Designing a minibinder against an orphan protein from Gammaproteobacteria

A phenylalanine stands out on a short helix of the target, an orphan protein from Gammaproteobacteria. Together with a nearby leucine it forms a hydrophobic patch, bordered by acidic residues and followed by a glycine-rich loop. An 88-residue minibinder against this site was modified in successive rounds, each starting from the best design so far, called the parent. Every structure and every shift in binding came from computation, not experiment.

Target sequence: MVNIAVNYDYPDELEFFERGFGLSDENDPDEGLFSYIYAYEDGSQLIVTHSPFGNISFSAKLISNGIVVFNIYQEYITAISFQAWSEEQVIRVYCNAKNIDTEFRVYYSPKPRIYVANT

Starting binder sequence: MKLSDVMTPEMERFIRKRIRIIARFFAEHGPLIVKVGDVARAIARVLGRKHGFDDPDVYAELEEYVVDVWAEYFEFDEEGYPIRALLQ

Backbone model:
């Protein structure tokens, strides 16, 4: 499989830590997994994982009361960036699987939610 | 190569600013889920990339320096998690 995300841009660990994330138990840099966790007052946890190697992937999983509320996974990632929009903080995730650009968003503050753009 | 060969006032300001940002998050949102060791490694990696050094001995000394600065802002437990903020 050809890796086409030559210019993959992603935040480093410090950028995640400054925004309130910690390292998740899924973090395994030796295996190419960079995984972070954001905790909420109600005990819910948002886990975001990306891998800049191989197929360049991103996933986001929300666990609430031991139950997976959402779990998304996407390959062919070209960029991940943090944005602040009004009162929300968001991770924007850009993908390109040959000739098709897509974007989805993982809002993490003040509450977790997912937005998927179909264009 | 030694840390003293590469350290600059700009690097010291960067380290302290990053730690202050994290300390502010603690003050506003309560206990952090990040360890001092992870922050120190992350800061050292950024500085090595920015200032063009890639020497394990320099990284180790830099990480120790970051831990010393962190200790000015936090008490932390045996695992490195902050327990209490020391500066206001």
């Amino acid at each position: 499989m050809v890796n086409i995300a030559v210019n993959y841009d992603y935040p480093d660990e410090l950028e995640f830590f400054e925004r309130g994330f910690g390292l998740s138990d899924e973090n395994d840099p030796d295996e190419g997994l960079f995984s972070y966790i954001y905790a909420y007052e109600d005990g819910s946890q948002l886990i975001v994982t990306h891998s800049p190697f191989g197929n360049i992937s991103f996933s986001a999983k929300l666990i609430s009361n031991g139950i997976v509320v959402f779990n998304i996974y996407q390959e062919y990632i070209t960029a991940i960036s943090f944005q602040a929009w009004s009162e929300e903080q968001v991770i924007r995730v850009y993908c390109n699987a040959k000739n098709i650009d897509t974007e989805f968003r993982v809002y993490y503050s003040p509450k977790p939610r997912i937005y998927v753009a179909n264009t | 190569m030694k840390l003293s060969d590469v350290m600059t006032p700009e690097m010291e300001r960067f380290i302290r600013k990053r730690i202050r940002i994290i300390a502010r998050f603690f003050a506003e949102h309560g206990p952090l889920i990040v360890k001092v060791g992870d922050v120190a490694r992350a800061i050292a990696r950024v500085l090595g990339r920015k200032h063009g050094f890639d020497d394990p001995d320099v990284y180790a000394e830099l990480e120790e320096y970051v831990v010393d600065v962190w200790a000015e802002y936090f008490e932390f437990d045996e695992e490195g998690y902050p327990i209490r903020a020391l500066l206001q």

In the starting model, the binder's first helix lay against target L14, E18, R19 and G20, and its second helix against D12, E13, L14, F17 and L23. The loop between them touched target F17 and the stretch from I37 to A39.

Round 1 made the substitution D38N in the binder's second helix, where the aspartate rested against target F17 and L23. Computed binding went down. Asparagine kept both contacts, so these did not explain the loss, although its similar shape suggests that the missing negative charge mattered.

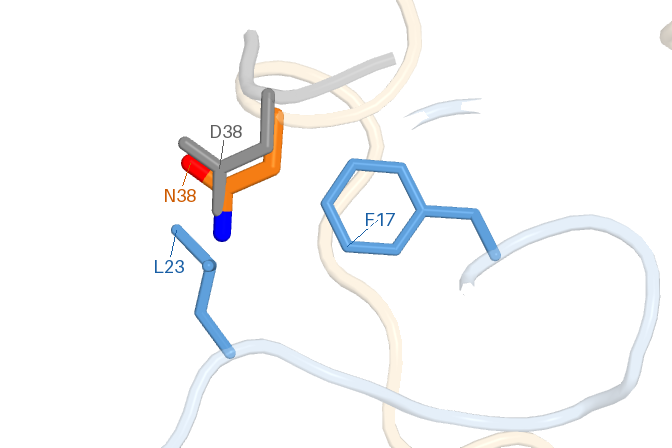
D38N beside target F17 and L23, with the old side chain in gray, the new one in orange and target residues in blue. Dashes in these pictures mark polar contacts in a single prediction; a bond that most other predictions lack is treated as absent in the text.

Round 2 tested I33D in the binder's loop, replacing an isoleucine that touched target I37, Y38 and A39. Predicted affinity decreased sharply, and the binder could not be placed reliably. A carboxylate is costly to remove from water, which probably made it a poor occupant of a spot where a nonpolar side chain had packed.

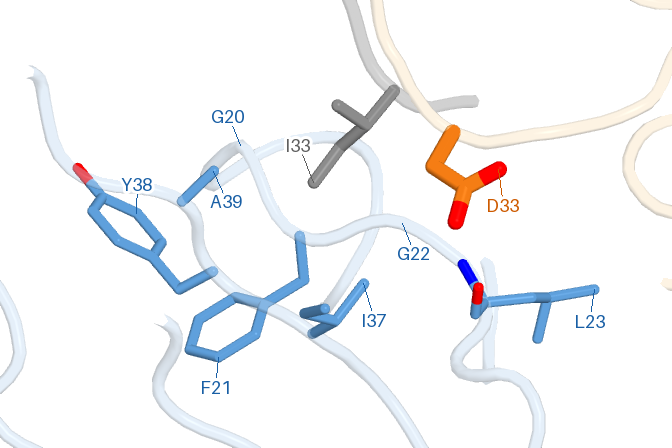
I33D with target residues G20 to L23 and I37 to A39.

Round 3 returned to the binder aspartate next to target F17 and L23, with D38Y. The variant ranked far lower and gave no dependable bound arrangement. An aromatic ring might seem a natural partner for those hydrophobic residues, but there was probably too little room for it.

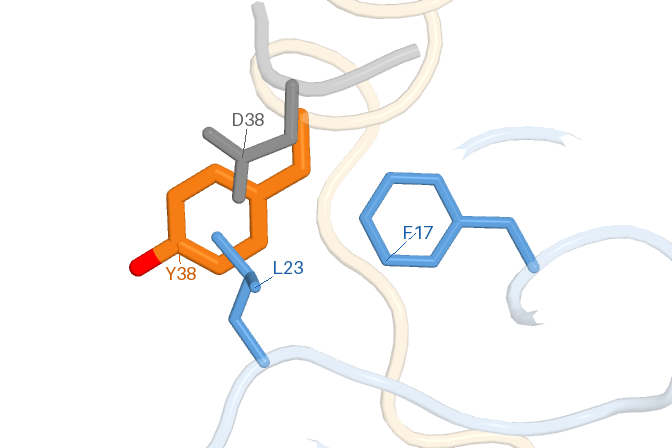
D38Y with target F17 and L23.

In round 4, D38L put an aliphatic side chain in place of the same aspartate, facing target F17 and L23. Computed binding fell steeply, and the position of the binder became uncertain. Despite its greasy neighbours, this position appeared to prefer a short polar residue.

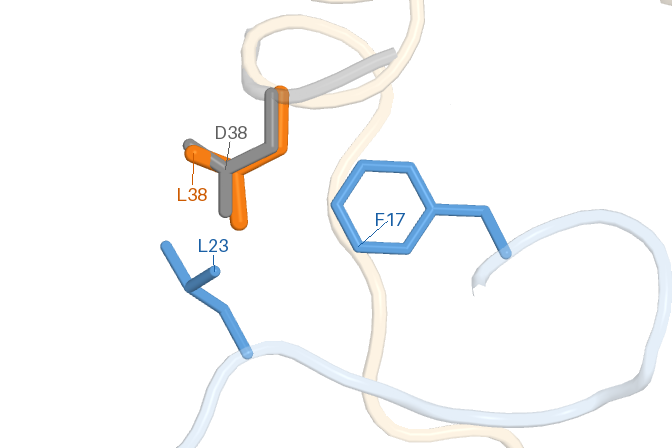
D38L with target F17 and L23.

Round 5 combined P31F and I33P in the binder's loop. P31 had no consistent contact with the target, while I33 lay against target I37, Y38 and A39. The modelled interface improved, and this design replaced the starting one as parent. F31 reached target A39, Y40 and E41, while P33 only grazed G20 to L23, I37 and A39. Binder I22 also gained contact with target F17. The added aromatic surface or a reshaped loop may have helped, but neither substitution was tested alone, so the credit cannot be divided.

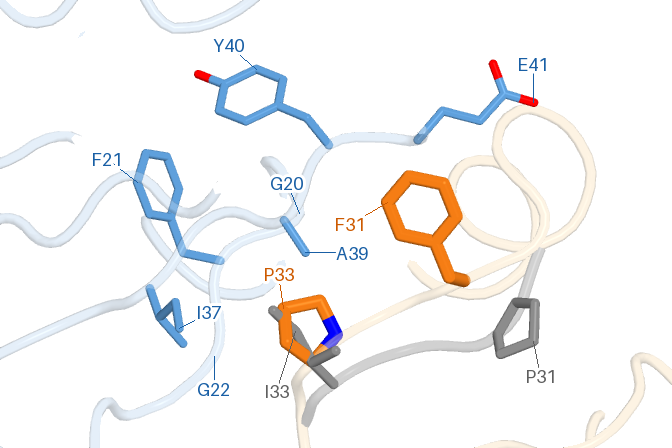
P31F and I33P with target G20 to G22, I37 and A39 to E41.

Round 6 tried A42V in the second helix, where the binder's alanine sat against target L14 and F17. Predicted affinity decreased. Valine kept both contacts and also touched target E13, so extra contact did not mean a better fit. Its branched side chain may have crowded the meeting point of the binder and target helices.

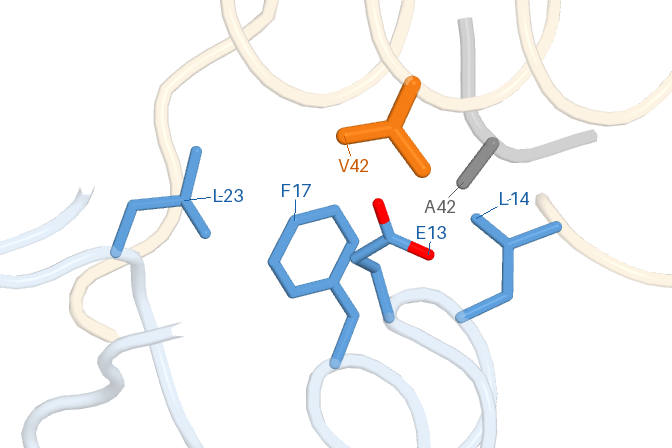
A42V with target E13, L14, F17 and L23.

Round 7 changed the next binder residue, an isoleucine leaning on target L14, with I43T. The result was expected to be a much weaker binder, and no trustworthy complex emerged. Threonine is smaller and carries a hydroxyl, so it probably left a gap and added polarity where hydrophobic packing was needed.

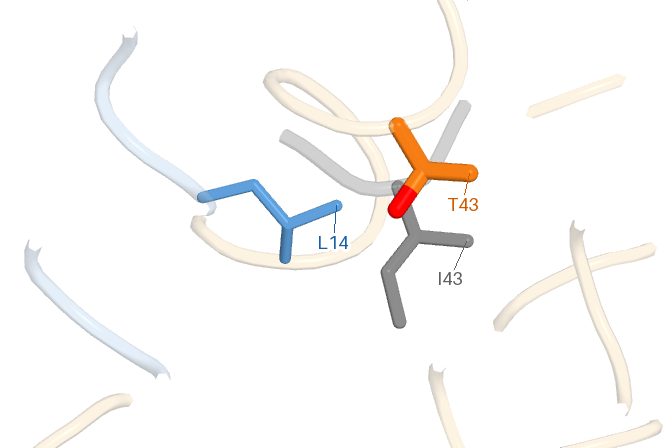
I43T with target L14.

In round 8, D38E lengthened the binder's acidic side chain beside target F17 and L23 by one methylene. The modelled interface deteriorated greatly. Glutamate left both residues and touched target V116 instead, pointing to a different placement of the binder. Charge alone was evidently not enough: with the asparagine, tyrosine and leucine results, this suggested that both the size and the charge of aspartate counted.

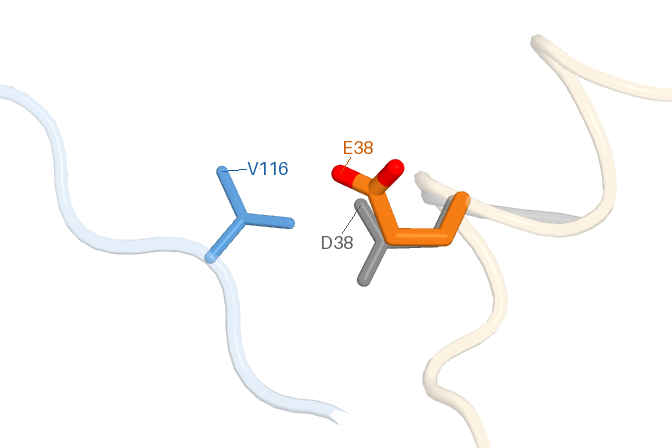
D38E with target V116, shown with the parent binder overlaid on the variant.

Round 9 made A42L, again replacing the binder alanine that faced target L14 and F17. It ranked far lower, with no convincing bound structure. Since valine had cost something and the larger leucine cost more, limited space was the likeliest explanation.

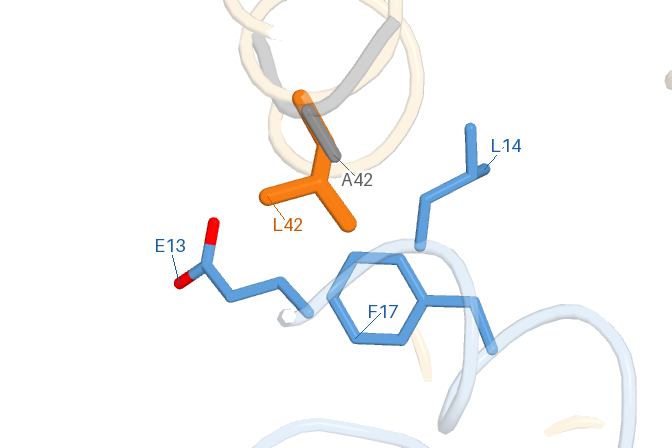
A42L overlaid on the parent complex, with target E13, L14 and F17.

Round 10 introduced I43W at the binder isoleucine touching target L14. Computed binding dropped a long way, and the docking became unreliable. The indole was probably too bulky. Taken with threonine, it suggested a need for a medium-sized hydrophobic residue, whether to meet the target or to support the binder's own fold.

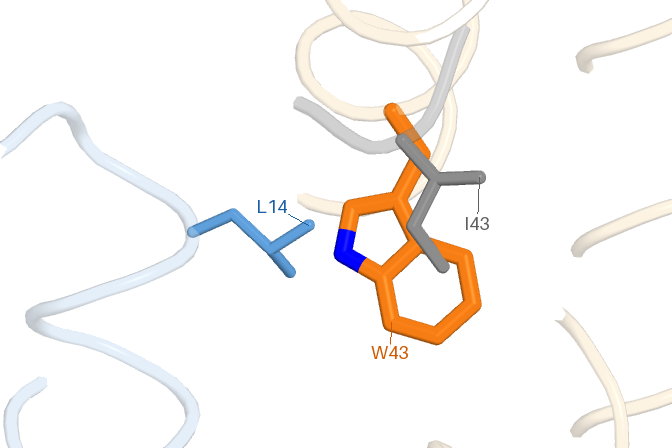
I43W overlaid on the parent complex, with target L14.

Round 11 moved to the binder's first helix with I22W, where isoleucine contacted target F17 and E18. Predicted affinity decreased greatly, and the variant found no well-defined place on the target. A large, rigid ring system likely could not fit this close to the target helix.

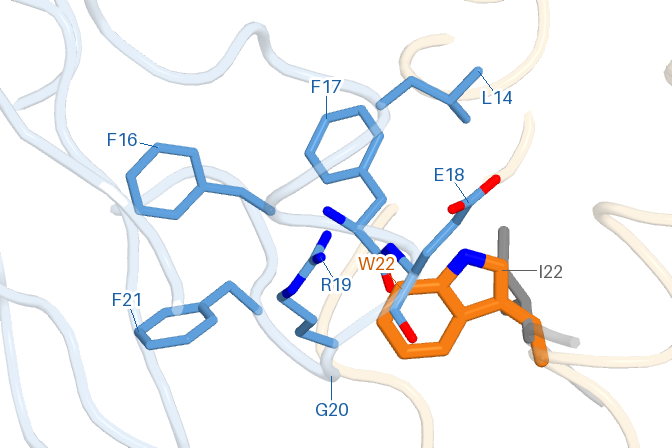
I22W overlaid on the parent complex, with target L14 and F16 to F21.

Round 12 tested F25R, about one turn along the same helix. The binder's phenylalanine had rested on target R19, G20 and Y38. Computed binding went up, and the variant became the parent. Arginine stayed against target R19 and formed a hydrogen bond to the backbone of E18, while binder H29 gained one to target Y38. Backbone carbonyls at the C-terminal end of a helix often lack partners, so a long hydrogen-bond donor plausibly suited this spot better than a ring.

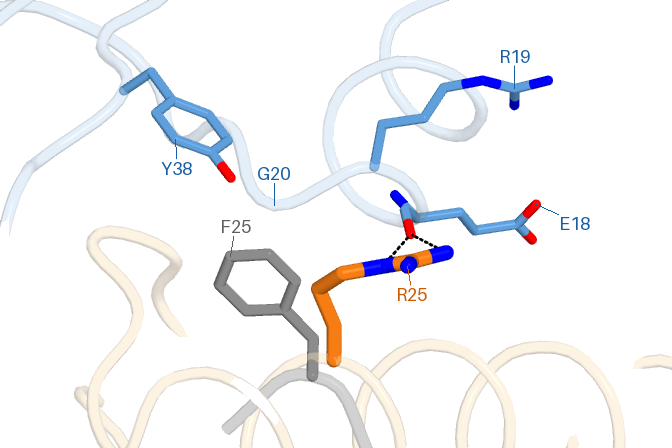
F25R with target E18, R19, G20 and Y38.

Round 13 made I21R in the first helix, where the binder's isoleucine lay against target E18. The design ranked lower. Arginine kept that contact and added a salt bridge to E18, but binder F31 lost touch with target Y40 and E41. An exposed salt bridge often contributes little, and here it may not have offset the change at the loop.

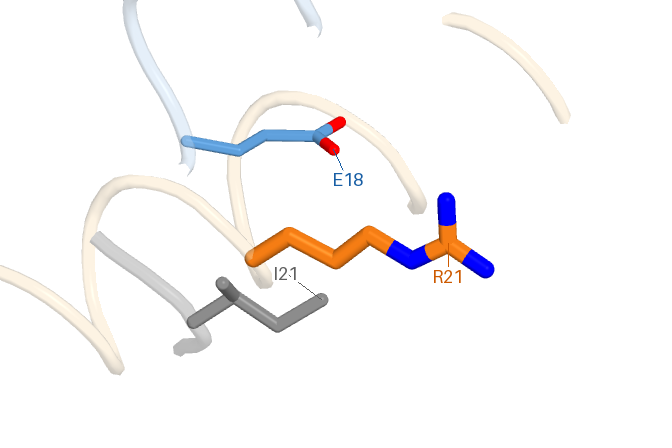
I21R with target E18.

In round 14, K50R replaced a lysine in the binder's second helix that had no lasting contact with the target. Predicted affinity was essentially unchanged, and the parent was kept. Arginine found no regular partner either, consistent with a conservative swap outside the interface.

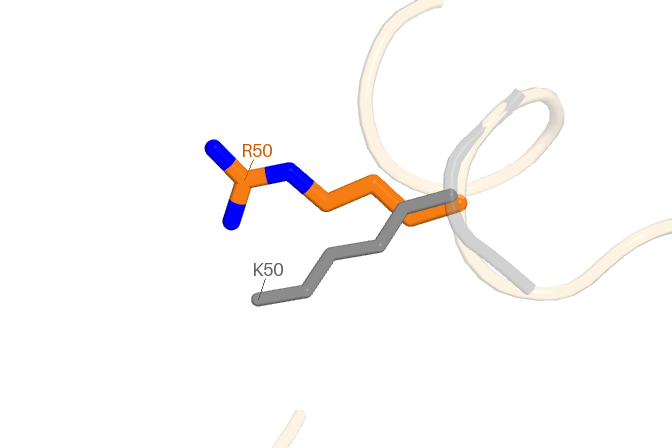
K50R, with no target residue near enough to be drawn.

Round 15 tried I22M at the binder isoleucine touching target F17 and E18. This design was expected to be a stronger binder and was carried forward. Methionine itself retained only the E18 contact, but the surroundings adjusted. Binder R18 gained a salt bridge to target D12, P33 settled against target G20, and the hydrogen bond from R25 moved from the backbone of target E18 to that of R19. Meanwhile, binder H29 lost its bond to target Y38, and F31 its contact with target A39. Unlike tryptophan, slender and flexible methionine may have let the helix seat more favorably, though no single contact clearly accounted for the gain.

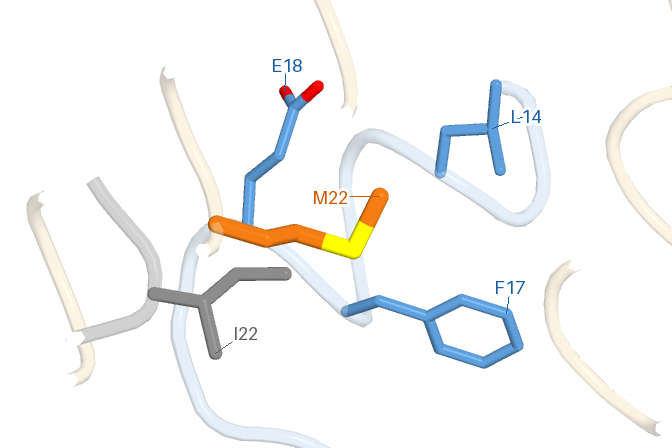
I22M with target L14, F17 and E18.

Round 16 shortened the binder isoleucine lying on target E18, with I21V. Computed binding stayed about level, so the parent remained. Valine preserved the contact, suggesting that a smaller aliphatic side chain was sufficient here.

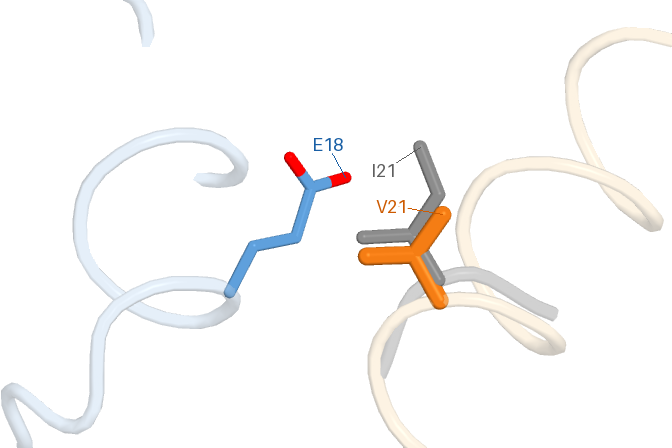
I21V with target E18.

The best design was the one from round 15, carrying I22M, F25R, P31F and I33P. It ranked far higher than the starting design, and its interface was predicted with confidence.

Final binder sequence: MKLSDVMTPEMERFIRKRIRIMARRFAEHGFLPVKVGDVARAIARVLGRKHGFDDPDVYAELEEYVVDVWAEYFEFDEEGYPIRALLQ

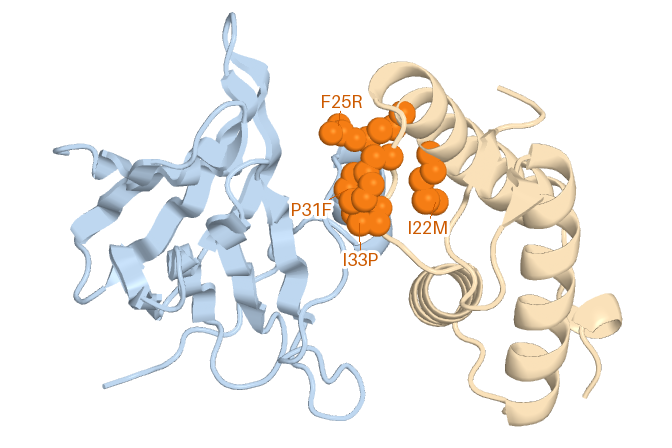
The final complex, with the target in pale blue, the binder in pale orange and the side chains that differ from the start as orange spheres.

Against this target, the predictions favored a closely fitted hydrophobic cover for L14 and F17. Binder F14, I43 and V46 met target L14, while binder V34, V39 and A42 met target F17. Among the residues tried, position 42 did best with a small alanine, position 43 with a medium-sized isoleucine, and position 38, beside target L23, with a short, charged aspartate. Around this core, binder R18, R45 and R49 paired with the target's acidic border of D12, E13 and E18, although these arginines were never varied.

Near the end of the target helix, the predictions favored isoleucine or valine at binder position 21, a flexible methionine at 22, and an arginine at 25 that could reach the target backbone. In the binder's loop, F31 and P33 were favored as a pair, though only P33 finished in steady contact, against target G20 and G22. The changes to avoid were larger residues at 42, tryptophan at 22 or 43, threonine at 43, aspartate at 33, arginine at 21, and every tested replacement of D38.